Designing a minibinder against a bacterial heptosyltransferase

The target is a bacterial lipopolysaccharide heptosyltransferase family protein.

Target sequence: MGLRDLFATLQIKRHMGRIDNIPISFPADLLKPRHILVCLPEGLRELTLVKQFLPAISGLFKPADISLLAMPGIKVYDIYPRKGFQILTPSVDQLTWSGLPKKTYLKTLTDQKFDMVLDLNFQSSFFTSSILLNFPTAVRIGRGNHLGRPFYNLEIKTKYLRDERNIYRSLLETLGTVMNKPVDGATAHTAN

Starting binder sequence: MSKLLHKLKGIDQSKVKVRGVKLIRIDKDGDKWYRAELIFPKGKTIIADFGENATHKPFQLIDE

Modelled complex:
């Protein structure tokens, strides 16, 4: 673990100790969000998969708007069109030397008042961890056996371990069930 | 089961039936974790794990 990782870890641990995690109510808190931030995965394959699930995500949370948060340094526009969902990503000068978002960048995100954060990045990321801690009153949803508390207040554990397509499908179908909404699960597009 | 069901904070039990609440583990913080079946209006069930102090632990939905 390098010095940058050590300082990022310590800053995140300090923030974790200050956050009060507010419990969510089913199904109301899944149906109320108006502004949803989706944390994109880092890998090319996972980015392509999530792109294919975006219509299902948008339909599930309609009429909320969806914004996508791309990880620092990812060439997101190689895969995602510039037209469509708002895509947010920090420039290099908006990160600390340890790779965390600077306060000025965090303010640009918190000013948008996201009331749900859906973390679709299954890799360990200090950036994503820091983002999650800055929305303490939002519904924060992630994969079970990943970051855990206090980063998420709702986890979805699937039986799939490494089959990302089925993990994303299971996550969305579970949300659809608890929201009493159909997800296009039979045709949530199979985009091979 | 009614006394244990109040520990399912955040579930509107008028819309979701809860069945089969069972202690499944004690975590490293000493908190008891329970598993229950949540039965939704269309007859679908989802297994949920929740901590004794649900306000301090994530609510876990399990798709098995």
């Amino acid at each position: 673990m390098g010095l940058r990782d050590l300082f990022a870890t310590l800053q995140i641990k300090r923030h974790m100790g200050r956050i009060d995690n507010i419990p969510i109510s089913f199904p109301a808190d899944l149906l109320k969000p108006r502004h949803i931030l989706v944390c994109l995965p880092e890998g090319l394959r996972e980015l392509t998969l999530v792109k294919q699930f975006l219509p299902a995500i948008s339909g599930l949370f309609k009429p909320a708007d969806i914004s996508l948060l791309a990880m620092p340094g990812i060439k997101v526009y190689d895969i995602y069109p510039r037209k469509g969902f708002q895509i947010l990503t920090p420039s290099v000068d908006q990160l600390t030397w340890s790779g965390l978002p600077k306060k000025t960048y965090l303010k640009t995100l918190t000013d948008q008042k996201f009331d749900m954060v859906l973390d679709l990045n299954f890799q360990s990321s200090f950036f994503t961890s820091s983002i999650l801690l800055n929305f303490p009153t939002a519904v924060r949803i992630g994969r079970g056996n990943h970051l855990g508390r206090p980063f998420y207040n709702l986890e979805i554990k699937t039986k799939y371990l490494r089959d990302e397509r089925n993990i994303y499908r299971s996550l969305l179908e579970t949300l659809g069930t608890v929201m009493n909404k159909p997800v296009d699960g039979a045709t949530a597009h199979t985009a091979n | 089961m009614s006394k244990l069901l109040h520990k399912l904070k955040g579930i509107d039990q008028s819309k979701v039936k809860v069945r089969g609440v069972k202690l499944i583990r004690i975590d490293k913080d000493g908190d008891k974790w329970y598993r229950a079946e949540l039965i939704f209006p269309k007859g679908k069930t989802i297994i949920a794990d929740f901590g004794e102090n649900a306000t301090h632990k994530p609510f876990q939905l399990i798709d098995e």

All structures and outcomes here are computed predictions, untested by experiment.

1. Does T to I at position 45 weaken binding? Yes, it is predicted to. The binder's T45, on strand 4, has no lasting contact with the target, yet with isoleucine there the binder cannot be placed reliably. The contacts do not explain this loss, and the starting design remains the incumbent.

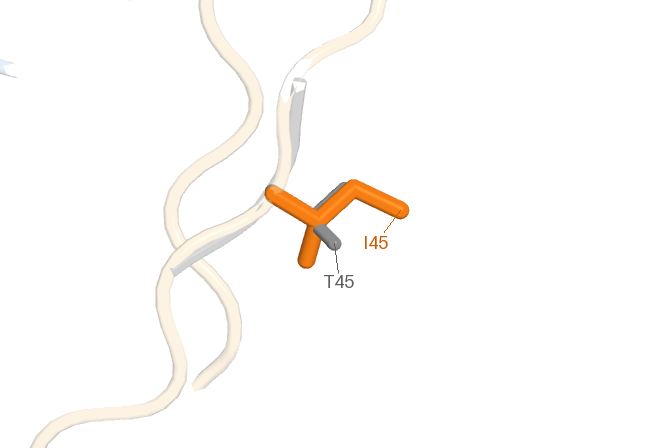
T to I at position 45, with the old side chain gray, the new one orange, and no target residue (otherwise blue) near enough to draw. Here and below, any dashes link polar atoms that lie close in one sampled model; the description keeps to bonds found in a majority of the models.

2. Where does the variant with I to K at position 62 stand relative to the incumbent? Behind it in predicted binding, so it is dropped. The binder's loop residue I62 only brushes target K157, and the variant has no dependable binding position. Repulsion between the two lysines is a plausible cause.

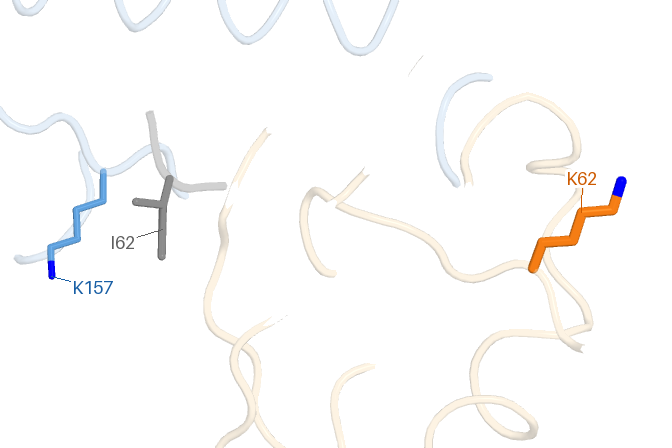
I to K at position 62, with target K157.

3. Would I to A at position 11, together with F to L at position 40, hurt the binder's grip? Yes, the modelled grip weakens, and neither edit is kept. The binder's loop residue I11 grazes target F26, while its F40, on strand 3, rests against target T177 and V178. The variant's placement is uncertain. Both edits remove hydrophobic bulk that may help seat the binder, but their effects cannot be separated.

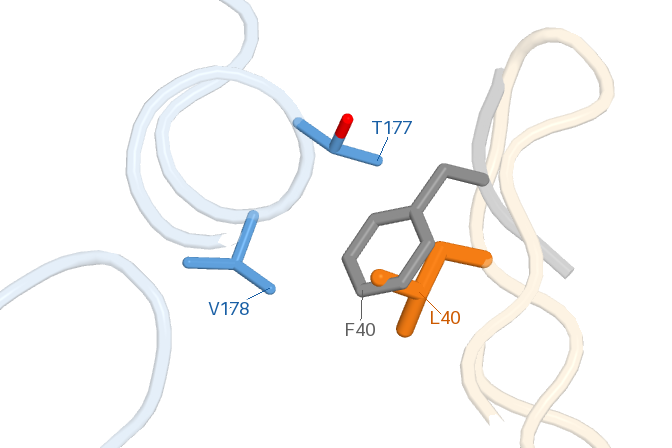
F to L at position 40, with target T177 and V178.

4. Does Q to E at position 60 impair binding? Yes, predicted binding suffers, and glutamine stays. The binder's Q60, on strand 5, lies against target E155 and hydrogen-bonds to it, whereas the variant finds no convincing fit. Glutamate lacks the amide's hydrogen-bond donor and probably repels the target's carboxylate.

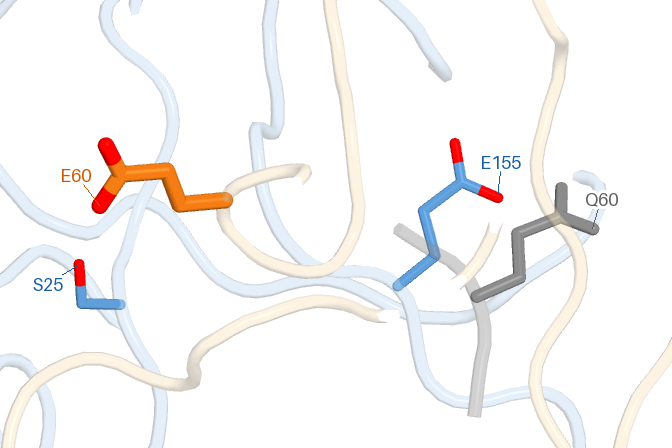
Q to E at position 60, with target S25 and E155.

5. What does Q to K at position 60 do to the strength of the complex? Nothing notable in the prediction, so the incumbent stands. Lysine could in principle pair with target E155, but the binder sits differently and its K60 finds no regular partner. Glutamine's contact therefore seems dispensable, which suggests that glutamate's problem is its charge.

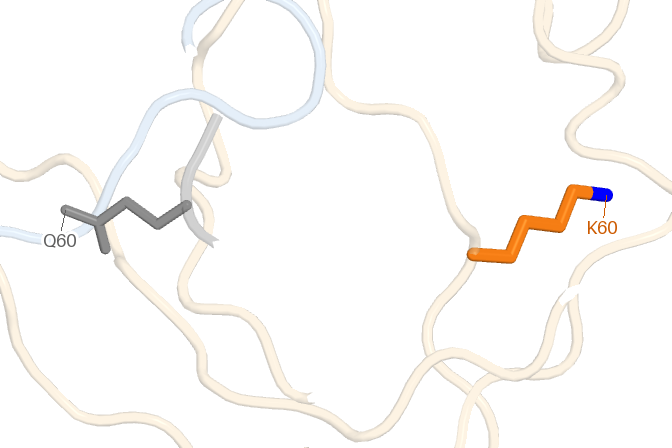
Q to K at position 60, with no target residue near enough to draw.

6. Do A to S at position 54 and P to I at position 58 weaken binding? No, they are predicted to strengthen it, and this variant becomes the incumbent. Neither alanine nor serine at loop position 54 holds a contact. On strand 5, the binder's P58 leans on target E155, whereas I58 meets target R149 and N153. Binder T55 leaves target P23, and binder H56 loses its backbone hydrogen bond to target R149. Isoleucine suits a strand better than proline and restores a backbone NH, which may explain the gain, although neither edit is tested alone.

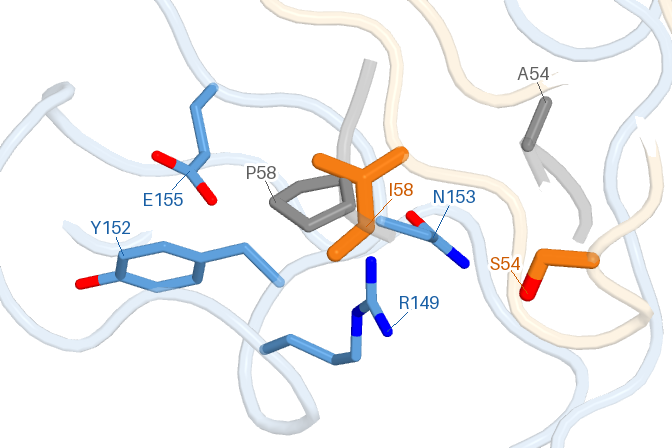
P to I at position 58 and A to S at position 54, with target R149, Y152, N153 and E155.

7. How does the variant with D to N at position 63 compare with the incumbent? It falls far behind in computed binding and is discarded. The binder's loop residue D63 pairs its backbone with that of target K157 and hydrogen-bonds to target S170. With asparagine, no trustworthy arrangement emerges. The side chains are similar in shape, so the negative charge probably matters, perhaps by making a better hydrogen-bond acceptor.

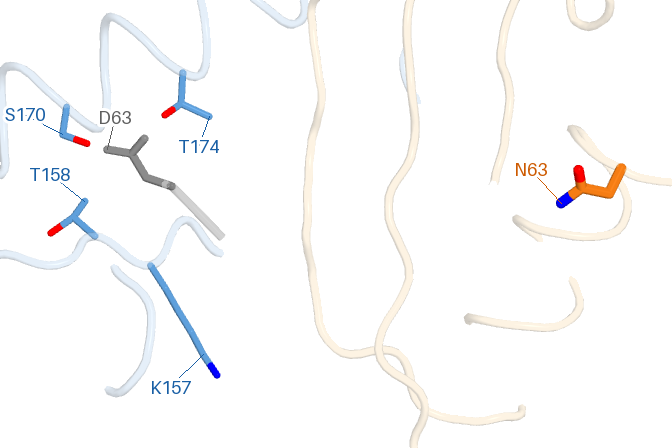
D to N at position 63, with target K157, T158, S170 and T174.

8. Would H to N at position 56 loosen the binder's grip? Yes, the expected grip is much weaker, so histidine stays. In the incumbent, H56 on strand 5 lies against target N21 and hydrogen-bonds to its backbone. The variant docks differently, with its N56 unengaged. Asparagine can also form hydrogen bonds, but may lack the ring's reach and packing surface.

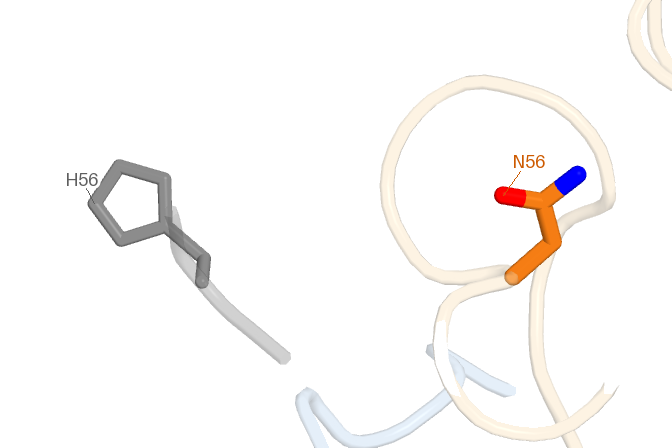
H to N at position 56, with no target residue near enough to draw.

9. Does L to D at position 61 impair binding? Yes, severely in the prediction, and the edit is rejected. The binder's L61, on strand 5, nestles among target F26, L154, I156 and T174, while its backbone pairs with target E155 and K157. Aspartate keeps none of these contacts, and the binder adopts another position. The likely reason is the cost of burying a charge in a mostly hydrophobic patch.

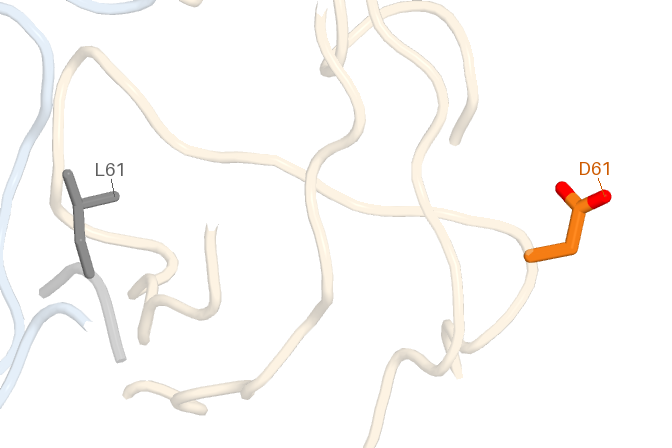
L to D at position 61, with no target residue near enough to draw.

10. What does K to Y at position 57 do to the strength of the complex? It greatly strengthens the modelled complex, giving a new incumbent. The binder's K57, on strand 5, only skims target N153. Tyrosine presses against target I24 and F26, and its backbone hydrogen-bonds to those of target N153 and E155. The strand pairing slides by two residues, so binder F59 takes over from L61 opposite target E155 and K157. Binder S54 gains a backbone bond with target I24, and binder T55 meets target N21 and I22. In exchange, binder L38 and F40 leave target F26, and binder P41 leaves target N180. The aromatic ring plausibly anchors this alignment by covering hydrophobic surface that suits lysine poorly.

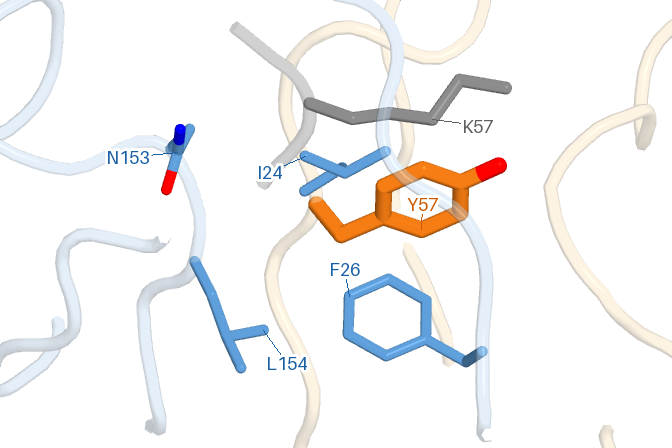
K to Y at position 57, with target I24, F26, N153 and L154.

11. Do K to Y at position 44 and F to I at position 59 weaken binding? Yes, predicted binding drops sharply, and neither is carried forward. On strand 4, binder Y44 keeps lysine's contact with target T177 and adds V178. On strand 5, binder I59 keeps phenylalanine's backbone pairing and its contacts with target F26, L154 and V178, adding T174. However, the binder shifts. Despite some new contacts elsewhere, its D12 loses a backbone bond to target F26, its D27 and D31 lose their salt bridges to target R149, and its R25 approaches that same positive residue. These changes may outweigh the added packing, though neither edit can be blamed alone.

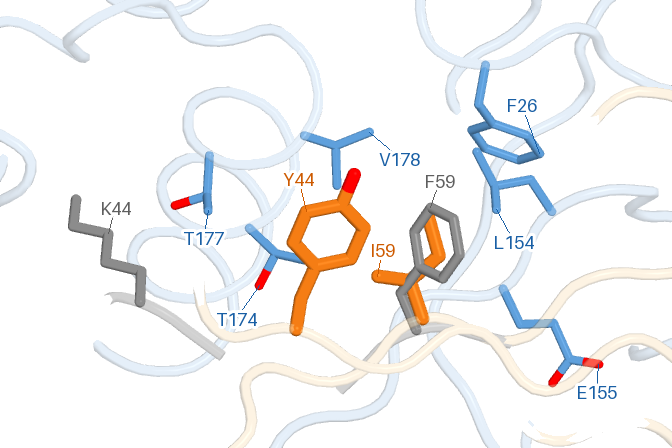
F to I at position 59 and K to Y at position 44, with target F26, L154, E155, T174, T177 and V178.

12. Where does Y to L at position 57 leave the binder relative to the incumbent? Far behind in expected binding, so tyrosine stays. Leucine preserves the backbone pairing and the contact with target F26, but misses target I24. The binder shifts, its G10 and D12 lose their backbone bonds to target F26, and its T55 leaves target P23. Hydrophobicity alone seems insufficient without the ring's size and shape.

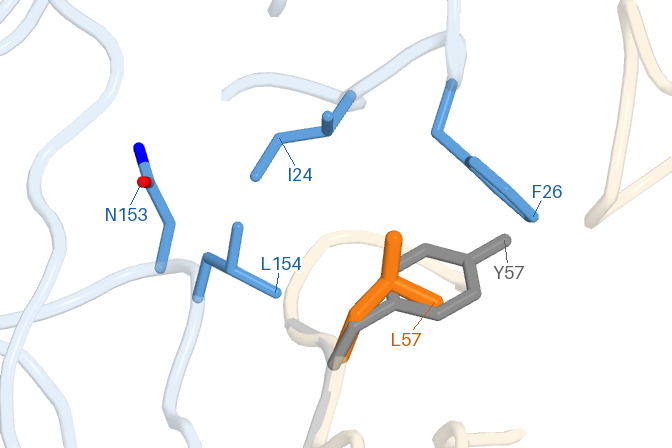
Y to L at position 57, with target I24, F26, N153 and L154.

13. Would E to D at position 64 hurt the binder's grip? No, binding is predicted to hold about steady, and the incumbent is retained. Neither residue engages the target consistently from the binder's terminal loop, so shortening the side chain while keeping its charge probably changes little.

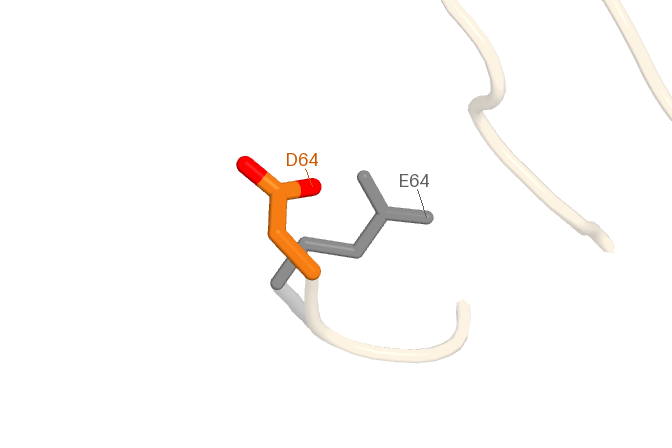
E to D at position 64, with no target residue near enough to draw.

14. Do S to L at position 54 and Y to E at position 57 impair binding? Yes, computed binding is much poorer, and both are dropped. Binder L54 loses serine's backbone bond with target I24 and only grazes target P23, I24 and S25. Binder E57 retains neither tyrosine's packing nor its backbone pairing. As the binder shifts, its L38 reaches target F26, but its T55 leaves target N21, I22 and P23. A carboxylate probably suits tyrosine's hydrophobic site poorly, although the loop edit may contribute.

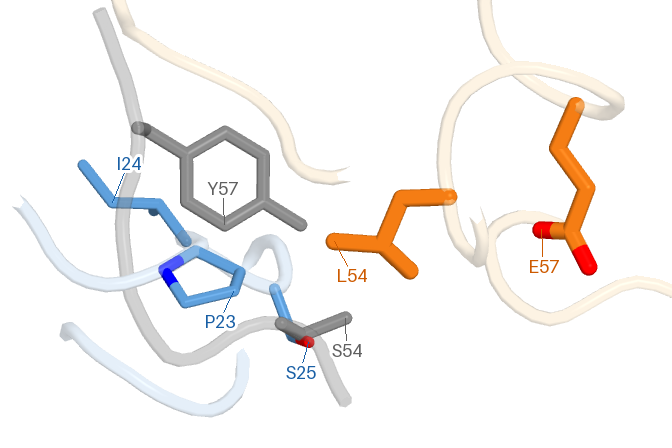
Y to E at position 57 and S to L at position 54, with target P23, I24 and S25.

15. What do F to I at position 40 and Y to Q at position 57 do to the strength of the complex? They weaken it greatly in the prediction, and the incumbent stays. Binder I40 keeps target V178 but loses T177. Binder Q57 gives up tyrosine's packing and backbone bonds, and merely brushes target N21. Binder T55 and H56 also part from target P23 and N153, respectively. Losing tyrosine's ring is an explanation that fits the other variants at position 57, but the edit at position 40 may share responsibility.

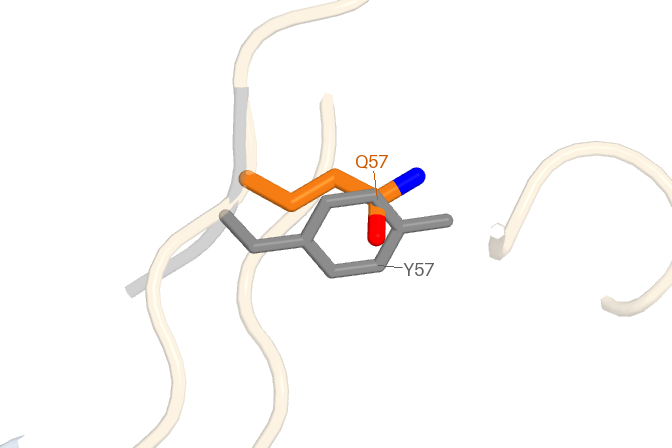
Y to Q at position 57, with no target residue near enough to draw.

The best design overall is variant 10, which carries A to S at position 54, K to Y at position 57 and P to I at position 58. It is predicted to bind far better than the starting design, with a confidently modelled interface.

Final binder sequence: MSKLLHKLKGIDQSKVKVRGVKLIRIDKDGDKWYRAELIFPKGKTIIADFGENSTHYIFQLIDE

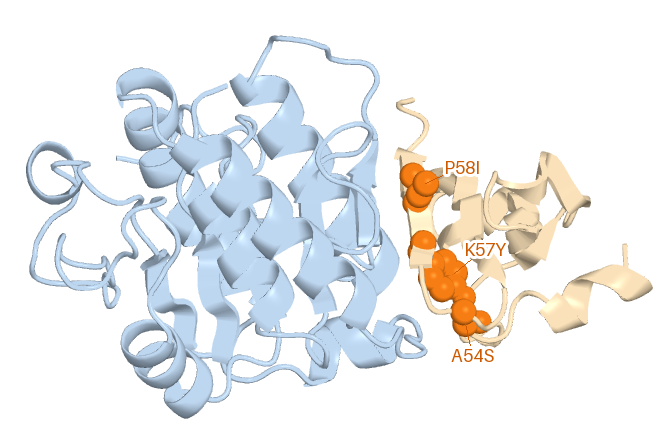
The whole final complex, with the target pale blue, the binder pale orange and the side chains that differ from the start as orange spheres.

The predictions favor a binder strand that pairs its backbone with target N153, E155 and K157 while laying large hydrophobic side chains around target F26. The clearest preference is for tyrosine at position 57, spanning target I24 and F26. Binder F59 covers target F26, L154 and V178, with strand-friendly I58 beside it, and binder F40 covers target T177 and V178, though the evidence for these three comes only from paired edits. Around this core, binder G10, D12 and S54 bond to the target's loop backbone, and acidic side chains meet basic ones: binder D27 and D31 with target R149, and binder D63 with target K159.

The predictions also favor histidine at position 56, leucine at 61 and aspartate at 63, and disfavor isoleucine at 45, glutamate at 60 and lysine at 62, all tested before the strand slides. Above all, they argue against putting charge into the hydrophobic contacts or replacing the interface's rings with smaller side chains.